# Mutating a minibinder against L-dopachrome isomerase

Target, L-dopachrome isomerase from Pleocyemata: MPCLEIATNIPKERITPEVVADLSKLFSTTMRKPEQYCMVRVIPGQLMTFGGSFNPCAVATVMSIGNLGVQENKAHAQKIFEFTEKTLGIPNDRMYIIFTDKPASEIGYKSTTFHEILGLK

Starting binder: SEFDYYYSYYREYKRNYRRSKRLLRAHEASGGGDDDDDDDSPYGRRRRELKHAVENNRIMSAQKRFILREMGAAAGQPAAAEAAIRAAD

A model of the two together, with the target as the first chain:
Amino acid sequence: MPCLEIATNIPKERITPEVVADLSKLFSTTMRKPEQYCMVRVIPGQLMTFGGSFNPCAVATVMSIGNLGVQENKAHAQKIFEFTEKTLGIPNDRMYIIFTDKPASEIGYKSTTFHEILGLK
Amino acid sequence: SEFDYYYSYYREYKRNYRRSKRLLRAHEASGGGDDDDDDDSPYGRRRRELKHAVENNRIMSAQKRFILREMGAAAGQPAAAEAAIRAAD
Repeated sequence: MPCLEIATNIPKERITPEVVADLSKLFSTTMRKPEQYCMVRVIPGQLMTFGGSFNPCAVATVMSIGNLGVQENKAHAQKIFEFTEKTLGIPNDRMYIIFTDKPASEIGYKSTTFHEILGLK
Repeated sequence: SEFDYYYSYYREYKRNYRRSKRLLRAHEASGGGDDDDDDDSPYGRRRRELKHAVENNRIMSAQKRFILREMGAAAGQPAAAEAAIRAAD
């Protein structure tokens, strides 16, 4: 159910399938949801700045149905920042992470919504 | 196992759902009217906090139940998965 999208100026050549696969496994562990329900998308080579600088930077969005409370987001952020710094060379003060909590009715899957799939009333 | 990993979270969210519902009920019994959802007092902020916890625990337990059912079906053991879910309910 959760999605992680990262837009970055890191070149496409640095974003290998192995990096994306490693990020997918990290994200599954971070969100405590099976990898088969996780979506990970990396958009490399973007023309973007942070603080007016073209040095390595990124913006990420974490969408989830729940599990995005104040303390949970601190933990999610720490794990994602650690990965992007160690693997992509993006300093943790040159990246924003946007957390987007969505109701189950707003996430479609299998030609319906998670409101129906989860049997909610 | 992977099933046991997610089953432990299912039990945790179910337990937390029951606990947060009890806390919300007790808080409402100690304070003012139920219609003050936008109240910025300590009572109102705590009430909103507890309502959010109840809803989060509800939706997280529902997601884990779905996951456990899917894993049971994939393993050819749907009855075992249902029995485990029922035991935690």

All structures and binding effects here are computational predictions; none is measured experimentally.

## Phenylalanine in place of Tyr5, aspartate in place of Glu70

Q: Tyr5, in the binder's first helix, grazes target Arg32. Glu70, in its second, grazes target Tyr37 and Lys110. Would this mutant be preferred over the parent sequence?

A: No, the parent is predicted to bind better. Asp70 hydrogen-bonds to target Tyr37, but Phe5 makes no lasting contact, and binder Lys64 approaches target Lys33. Repulsion between these lysines may contribute.

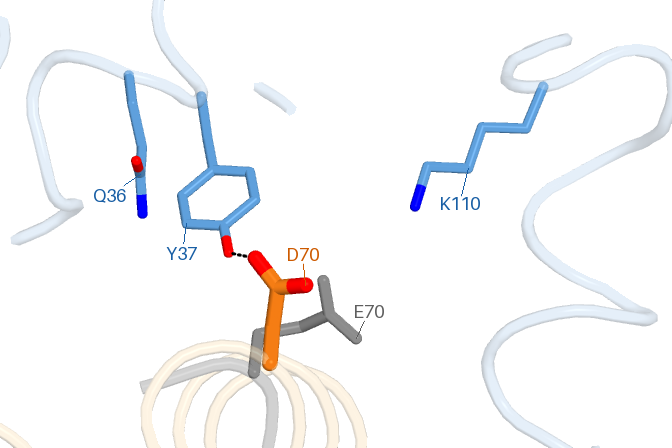
Aspartate (orange) in place of Glu70 (gray), with target Gln36, Tyr37 and Lys110 (blue). Only one of the repeated predictions is pictured each time, with dashes for its possible hydrogen bonds; the discussion ignores those that don't recur across predictions.

## Tryptophan in place of Tyr5 and Ile59, threonine in place of Asn56, isoleucine in place of Phe66

Q: Along the second helix, Asn56 hydrogen-bonds to target Asn67's backbone, Ile59 rests against target Ile65 and Leu120, and Phe66 against target Met1, Tyr37, Ile117 and Leu118. Is this mutant a stronger or weaker binder?

A: Far weaker, by prediction. It has no reliable placement on the target, so contacts cannot explain the loss.

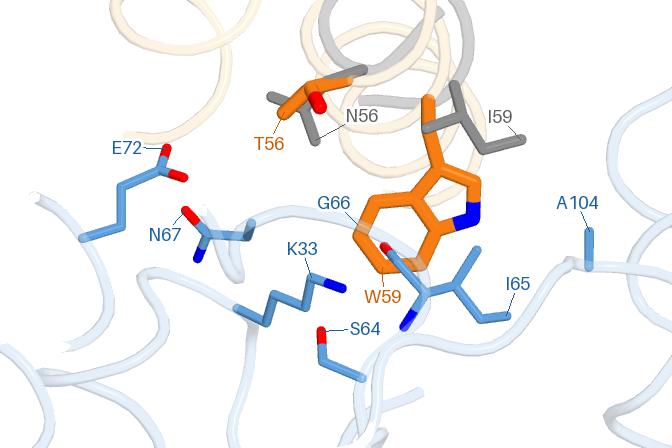
Tryptophan in place of Ile59 and threonine in place of Asn56, overlaid on the parent's pose, with target Ile65 and Asn67.

## Tryptophan in place of Tyr13, glycine in place of Arg65

Q: Binder Tyr13 and Arg65 only brush target Asn67 and Leu118, respectively. Do these mutations leave binding intact?

A: No, they impair predicted binding. Trp13 still brushes target Asn67, while Gly65 makes no lasting contact. Flexible glycine may destabilize the second helix.

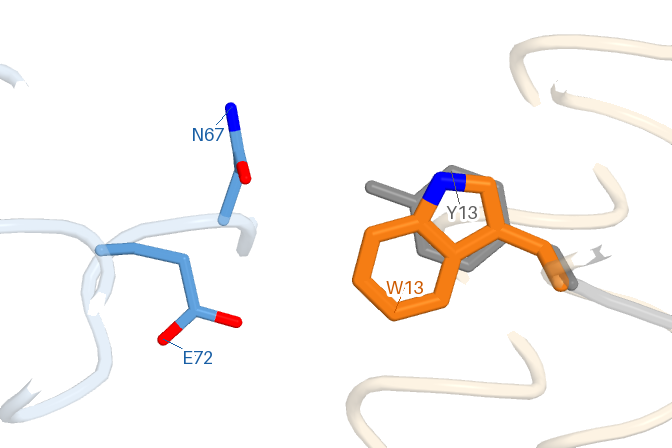
Tryptophan in place of Tyr13, with target Asn67 and Glu72.

## Leucine in place of Gln63 and Lys64

Q: Gln63 lies against target Met1, Ile65 and Leu118, hydrogen-bonding to target Lys33 and Ile65's backbone. Lys64 hydrogen-bonds to target Arg32's backbone. Any binding penalty?

A: None is predicted, and no bonus either, so the parent stays. Those hydrogen bonds vanish, but Leu63 preserves the packing. Burying a nonpolar side chain may compensate.

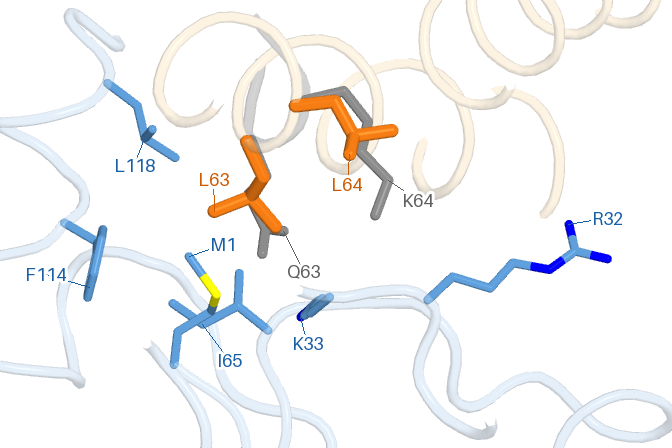
Leucine in place of Gln63 and Lys64, with target Met1, Arg32 and Ile65.

## Leucine in place of Tyr9, Tyr13 and Phe66, asparagine in place of Glu70

Q: Tyr9 leans on and hydrogen-bonds to target Arg32, Phe66 covers a hydrophobic patch, and Tyr13 and Glu70 are peripheral. Keep or toss, binding-wise?

A: Either; predicted binding is about the same, and the parent stays. Leu9 still meets target Arg32, and Leu66 retains target Ile117 and Leu118. Asn70's hydrogen bond to target Tyr37 may offset the lost contacts.

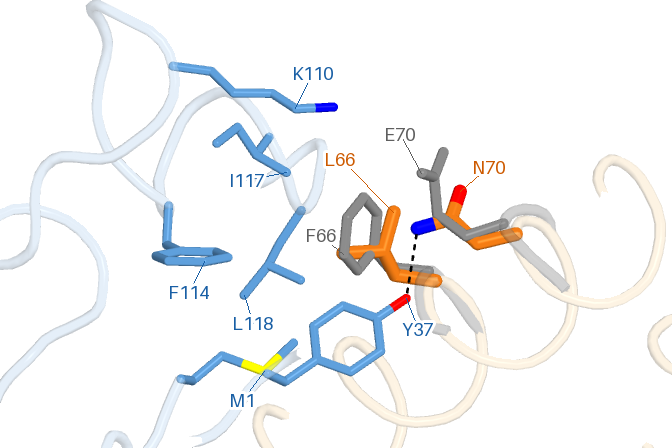
Leucine in place of Phe66 and asparagine in place of Glu70, with target Tyr37, Ile117 and Leu118.

## Histidine in place of Asn56, tryptophan in place of Gln63

Q: Both original residues hydrogen-bond to the target's backbone. Does this mutant retain less affinity than the parent sequence?

A: Yes, it is predicted to retain less. His56 bonds to target Glu72 instead, while Trp63 keeps its backbone bond and reaches target Phe114. However, binder Phe66 and Ile67 lose target Met1, suggesting that the bulky ring displaces its neighbors.

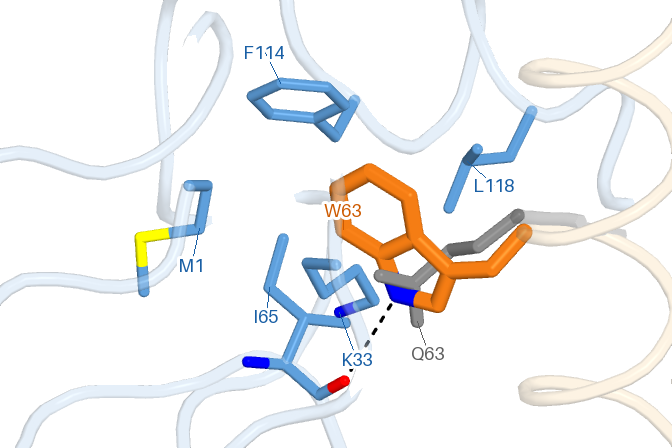
Tryptophan in place of Gln63, with target Met1, Ile65 and Phe114.

## Asparagine in place of Tyr13, lysine in place of Ile59, alanine in place of Arg65, valine in place of Ile67

Q: Ile59 contacts target Ile65 and Leu120, and Ile67 contacts target Met1 and Pro34; the other two are peripheral. Would this mutant be preferred?

A: No, the parent is predicted to bind far better. Lys59 forms a salt bridge with target Asp101 but loses target Leu120, and Val67 trades target Met1 for Tyr37. Hydrogen bonds to target Arg32 also disappear. These losses probably outweigh the bridge.

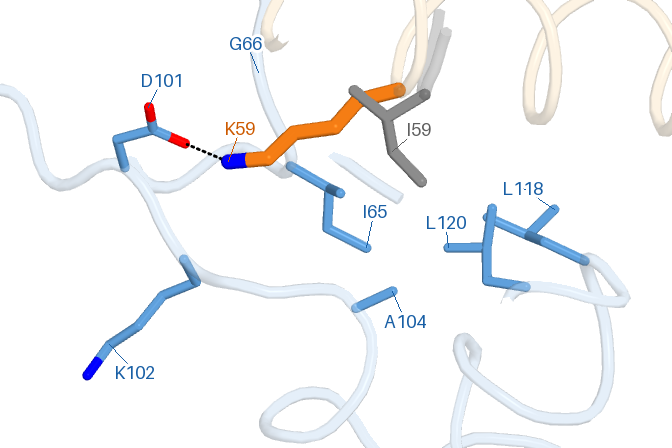
Lysine in place of Ile59, with target Ile65, Asp101 and Leu120.

## Arginine in place of Tyr7, leucine in place of Ile59

Q: Tyr7 has no stable target partner, while Ile59 spans target Ile65 and Leu120. Is this mutant stronger or weaker than the parent sequence?

A: Weaker, as modelled. Arg7 finds no partner, and Leu59 holds only target Leu120. Lost packing may matter, as may an effect of Arg7 on the binder's fold.

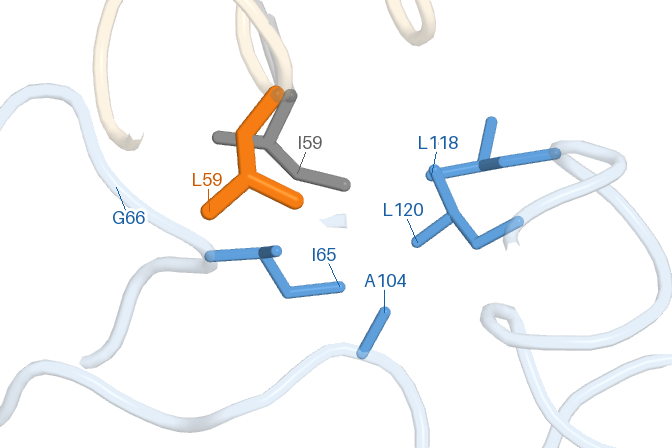
Leucine in place of Ile59, with target Ile65 and Leu120.

## Methionine in place of Tyr6, phenylalanine in place of Asn56, asparagine in place of Ile59, glutamine in place of Phe66

Q: Tyr6 rests on target Lys33 and Pro34, Asn56 bonds to target backbone, and Ile59 and Phe66 cover hydrophobic surface. Is binding left intact?

A: No, predicted binding is severely impaired. The binder sits differently, with Met6 on target Leu118 and the other mutated positions disengaged. Polar residues at 59 and 66 probably suit that surface poorly.

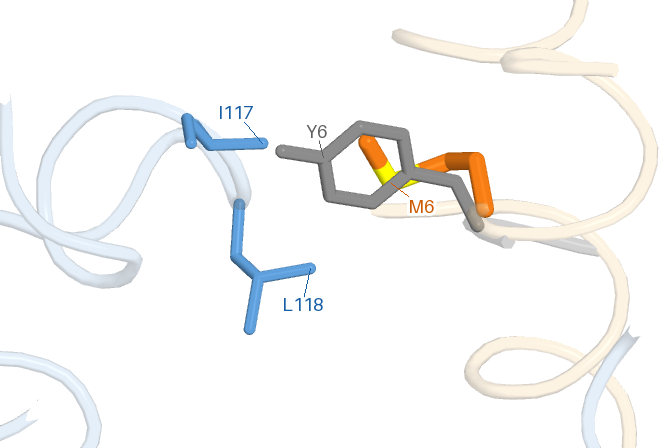
Methionine in place of Tyr6, with the parent overlaid on the mutant's pose, beside target Ile117 and Leu118.

## Glutamine in place of Asn56, valine in place of Ile59 and Ile67, arginine in place of Lys64

Q: Asn56 and Lys64 bond to target backbone, while both isoleucines supply nonpolar packing. Any binding penalty?

A: Yes, a predicted penalty. Arg64 keeps its bond, but Gln56 switches to target Asp101, Val59 only skims its partners, and Val67 again trades target Met1 for Tyr37. Valine may be too short.

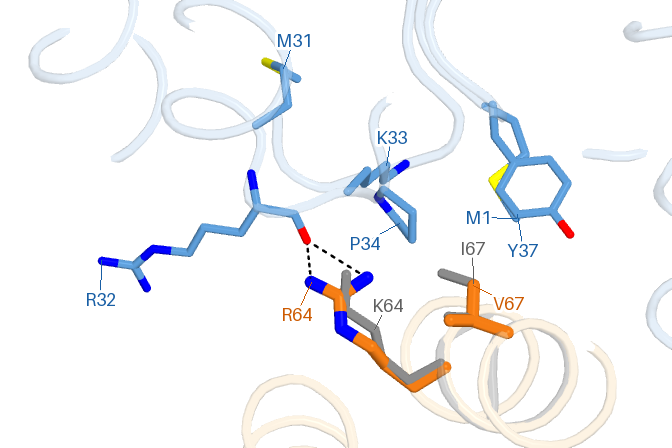
Valine in place of Ile67 and arginine in place of Lys64, with target Met1, Arg32 and Pro34.

## Glutamine in place of Met60, isoleucine in place of Ala62

Q: Met60 lies on target Lys33, Gly66 and Asn67, while Ala62 scarcely reaches target Leu118 and Leu120. Keep or toss?

A: Keep; predicted binding improves, and this becomes the parent sequence. Gln60 hydrogen-bonds to target Lys33 and Ile65's backbone, and Ile62 packs against both leucines, although binder Ile59 loses target Ile65. An amide plausibly suits the polar loop groups and a larger hydrophobe the leucines, but neither mutation is tested alone.

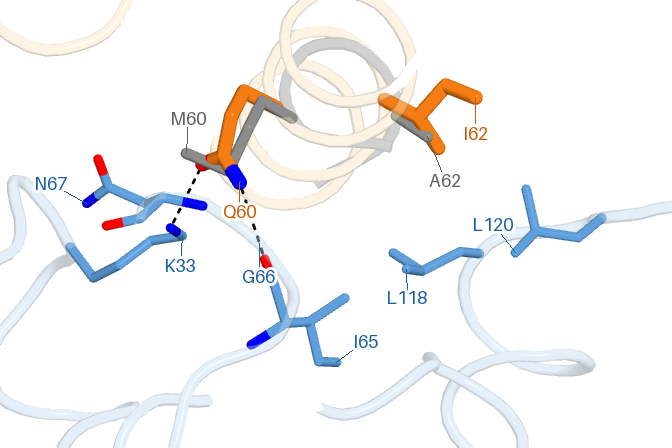
Glutamine in place of Met60 and isoleucine in place of Ala62, with target Lys33, Ile65, Leu118 and Leu120.

## Arginine in place of Glu55, leucine in place of Ile59, alanine in place of Lys64, phenylalanine in place of Met71

Q: Glu55 lacks a partner, Ile59 contacts target Leu120, Lys64 bonds to target Arg32's backbone near target Lys33, and Met71 grazes target Pro34. Does this mutant retain less affinity?

A: No, it is predicted to hold more and becomes the parent sequence. Arg55 forms a salt bridge with target Asp101, Leu59 meets target Ile65, and Phe71 covers target Pro34. Ala64 gives up the backbone bond but may relieve repulsion. Binder Glu12 gains a salt bridge with target Arg32, and binder His52 a hydrogen bond to target Glu72. Better charge matching and packing probably share the credit.

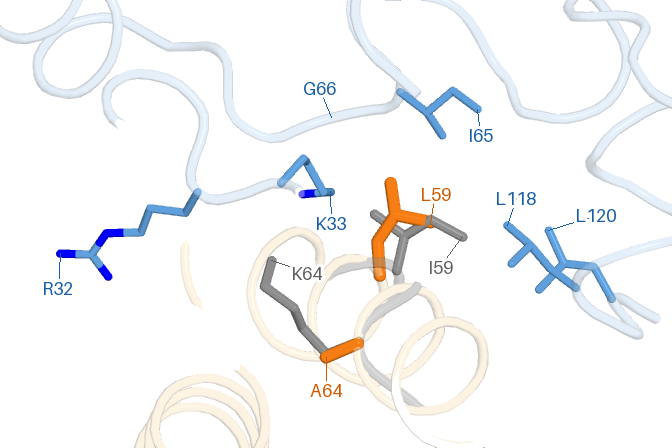
Leucine in place of Ile59 and alanine in place of Lys64, with target Arg32, Lys33 and Ile65.

## Aspartate in place of Tyr6, glutamine in place of Glu12, leucine in place of Tyr13, isoleucine in place of Leu59

Q: Tyr6 holds target Lys33 and Pro34, Glu12 pairs with target Arg32, which Tyr13 brushes, and Leu59 contacts target Ile65. Would this mutant be preferred?

A: No, the parent is predicted to bind better. The mutated first-helix positions disengage, and Ile59 shifts to target Leu120. Losing the aromatic packing and salt bridge likely hurts.

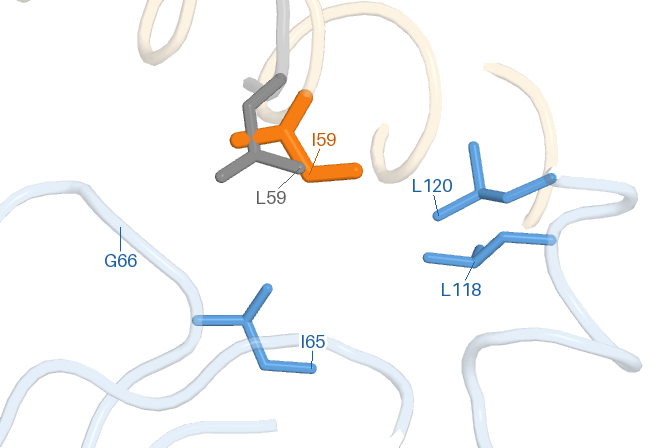
Isoleucine in place of Leu59, with target Ile65 and Leu120.

## Leucine in place of Tyr5, lysine in place of Arg11

Q: Neither original residue consistently touches the target. Is this mutant stronger or weaker?

A: Neither; it is predicted about on par, and the parent stays. The replacements also lack lasting contacts, probably explaining the tolerance.

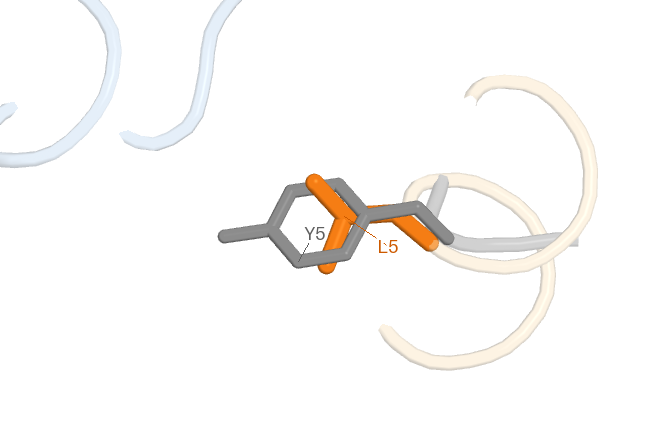
Leucine in place of Tyr5, with no target residue near enough to draw.

## Arginine in place of Glu2, asparagine in place of Glu12, leucine in place of Tyr13 and Phe66

Q: Glu12 pairs with target Arg32, and Phe66 fills its hydrophobic patch; Glu2 and Tyr13 make little or no contact. Is binding left intact?

A: No, predicted binding suffers. The salt bridge disappears, and Leu66 holds only target Leu118. Leucines at 13 and 66 are tolerated in an earlier mutant, which points tentatively to the lost bridge.

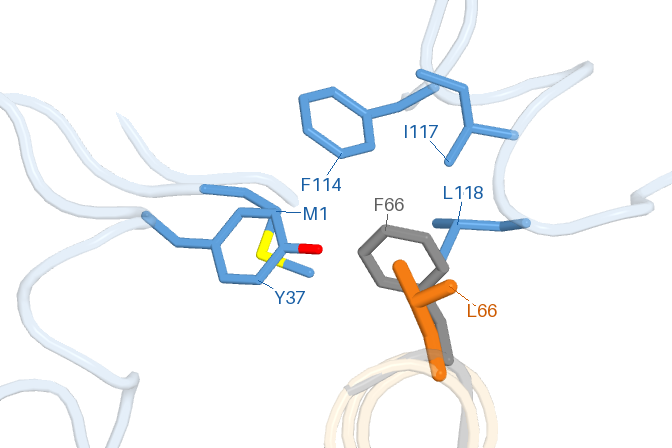
Leucine in place of Phe66, with target Met1, Tyr37 and Leu118.

## Alanine in place of Glu12, phenylalanine in place of Tyr13

Q: Glu12 pairs with target Arg32, which Tyr13 merely skims. Any binding penalty?

A: Yes, a penalty is predicted. Neither replacement engages the target. The missing salt bridge is the likelier cause, though every mutant replacing Glu12 also changes Tyr13.

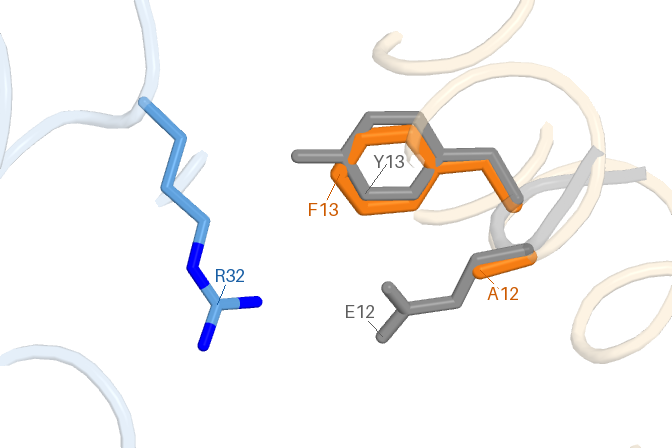
Alanine in place of Glu12 and phenylalanine in place of Tyr13, with target Arg32.

## What this target wants from a binder

The best design carries Arg55, Leu59, Gln60, Ile62, Ala64 and Phe71. It is predicted to bind far better than the start, with a confidently modelled interface.

Final binder: SEFDYYYSYYREYKRNYRRSKRLLRAHEASGGGDDDDDDDSPYGRRRRELKHAVRNNRLQSIQARFILREFGAAAGQPAAAEAAIRAAD

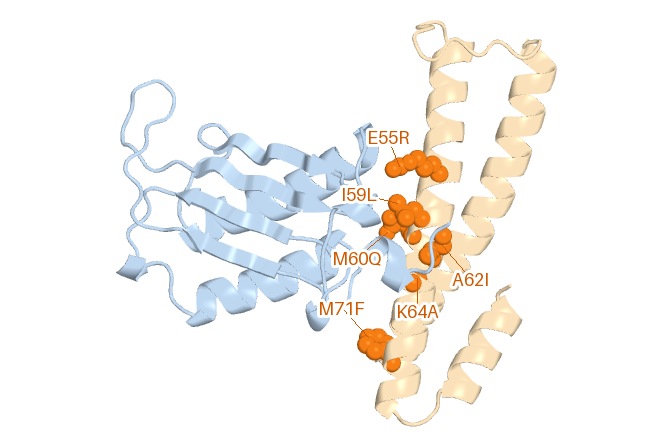
The final complex, with the target pale blue, the binder pale orange and mutated side chains as orange spheres.

The predictions favor a second helix with sizeable hydrophobic residues at 59, 62, 66, 67 and 71, covering target Met1, Pro34, Tyr37, Ile65, Ile117, Leu118 and Leu120. Amides at binder positions 56, 60 and 63 bond to target loop backbone, although leucine is tolerated at 63 alongside Leu64. On the first helix, Tyr6 and Tyr9 cover the target's Arg32–Pro34 loop.

They also favor complementary charges: binder Glu12 opposite target Arg32, binder Arg55 opposite target Asp101, and perhaps a neutral residue at 64. Judging from combined mutations, they disfavor polar residues at 59 and 66, valine at 59 and 67, tryptophan at 59 or 63, glycine within the second helix, and loss of Tyr6 or Glu12.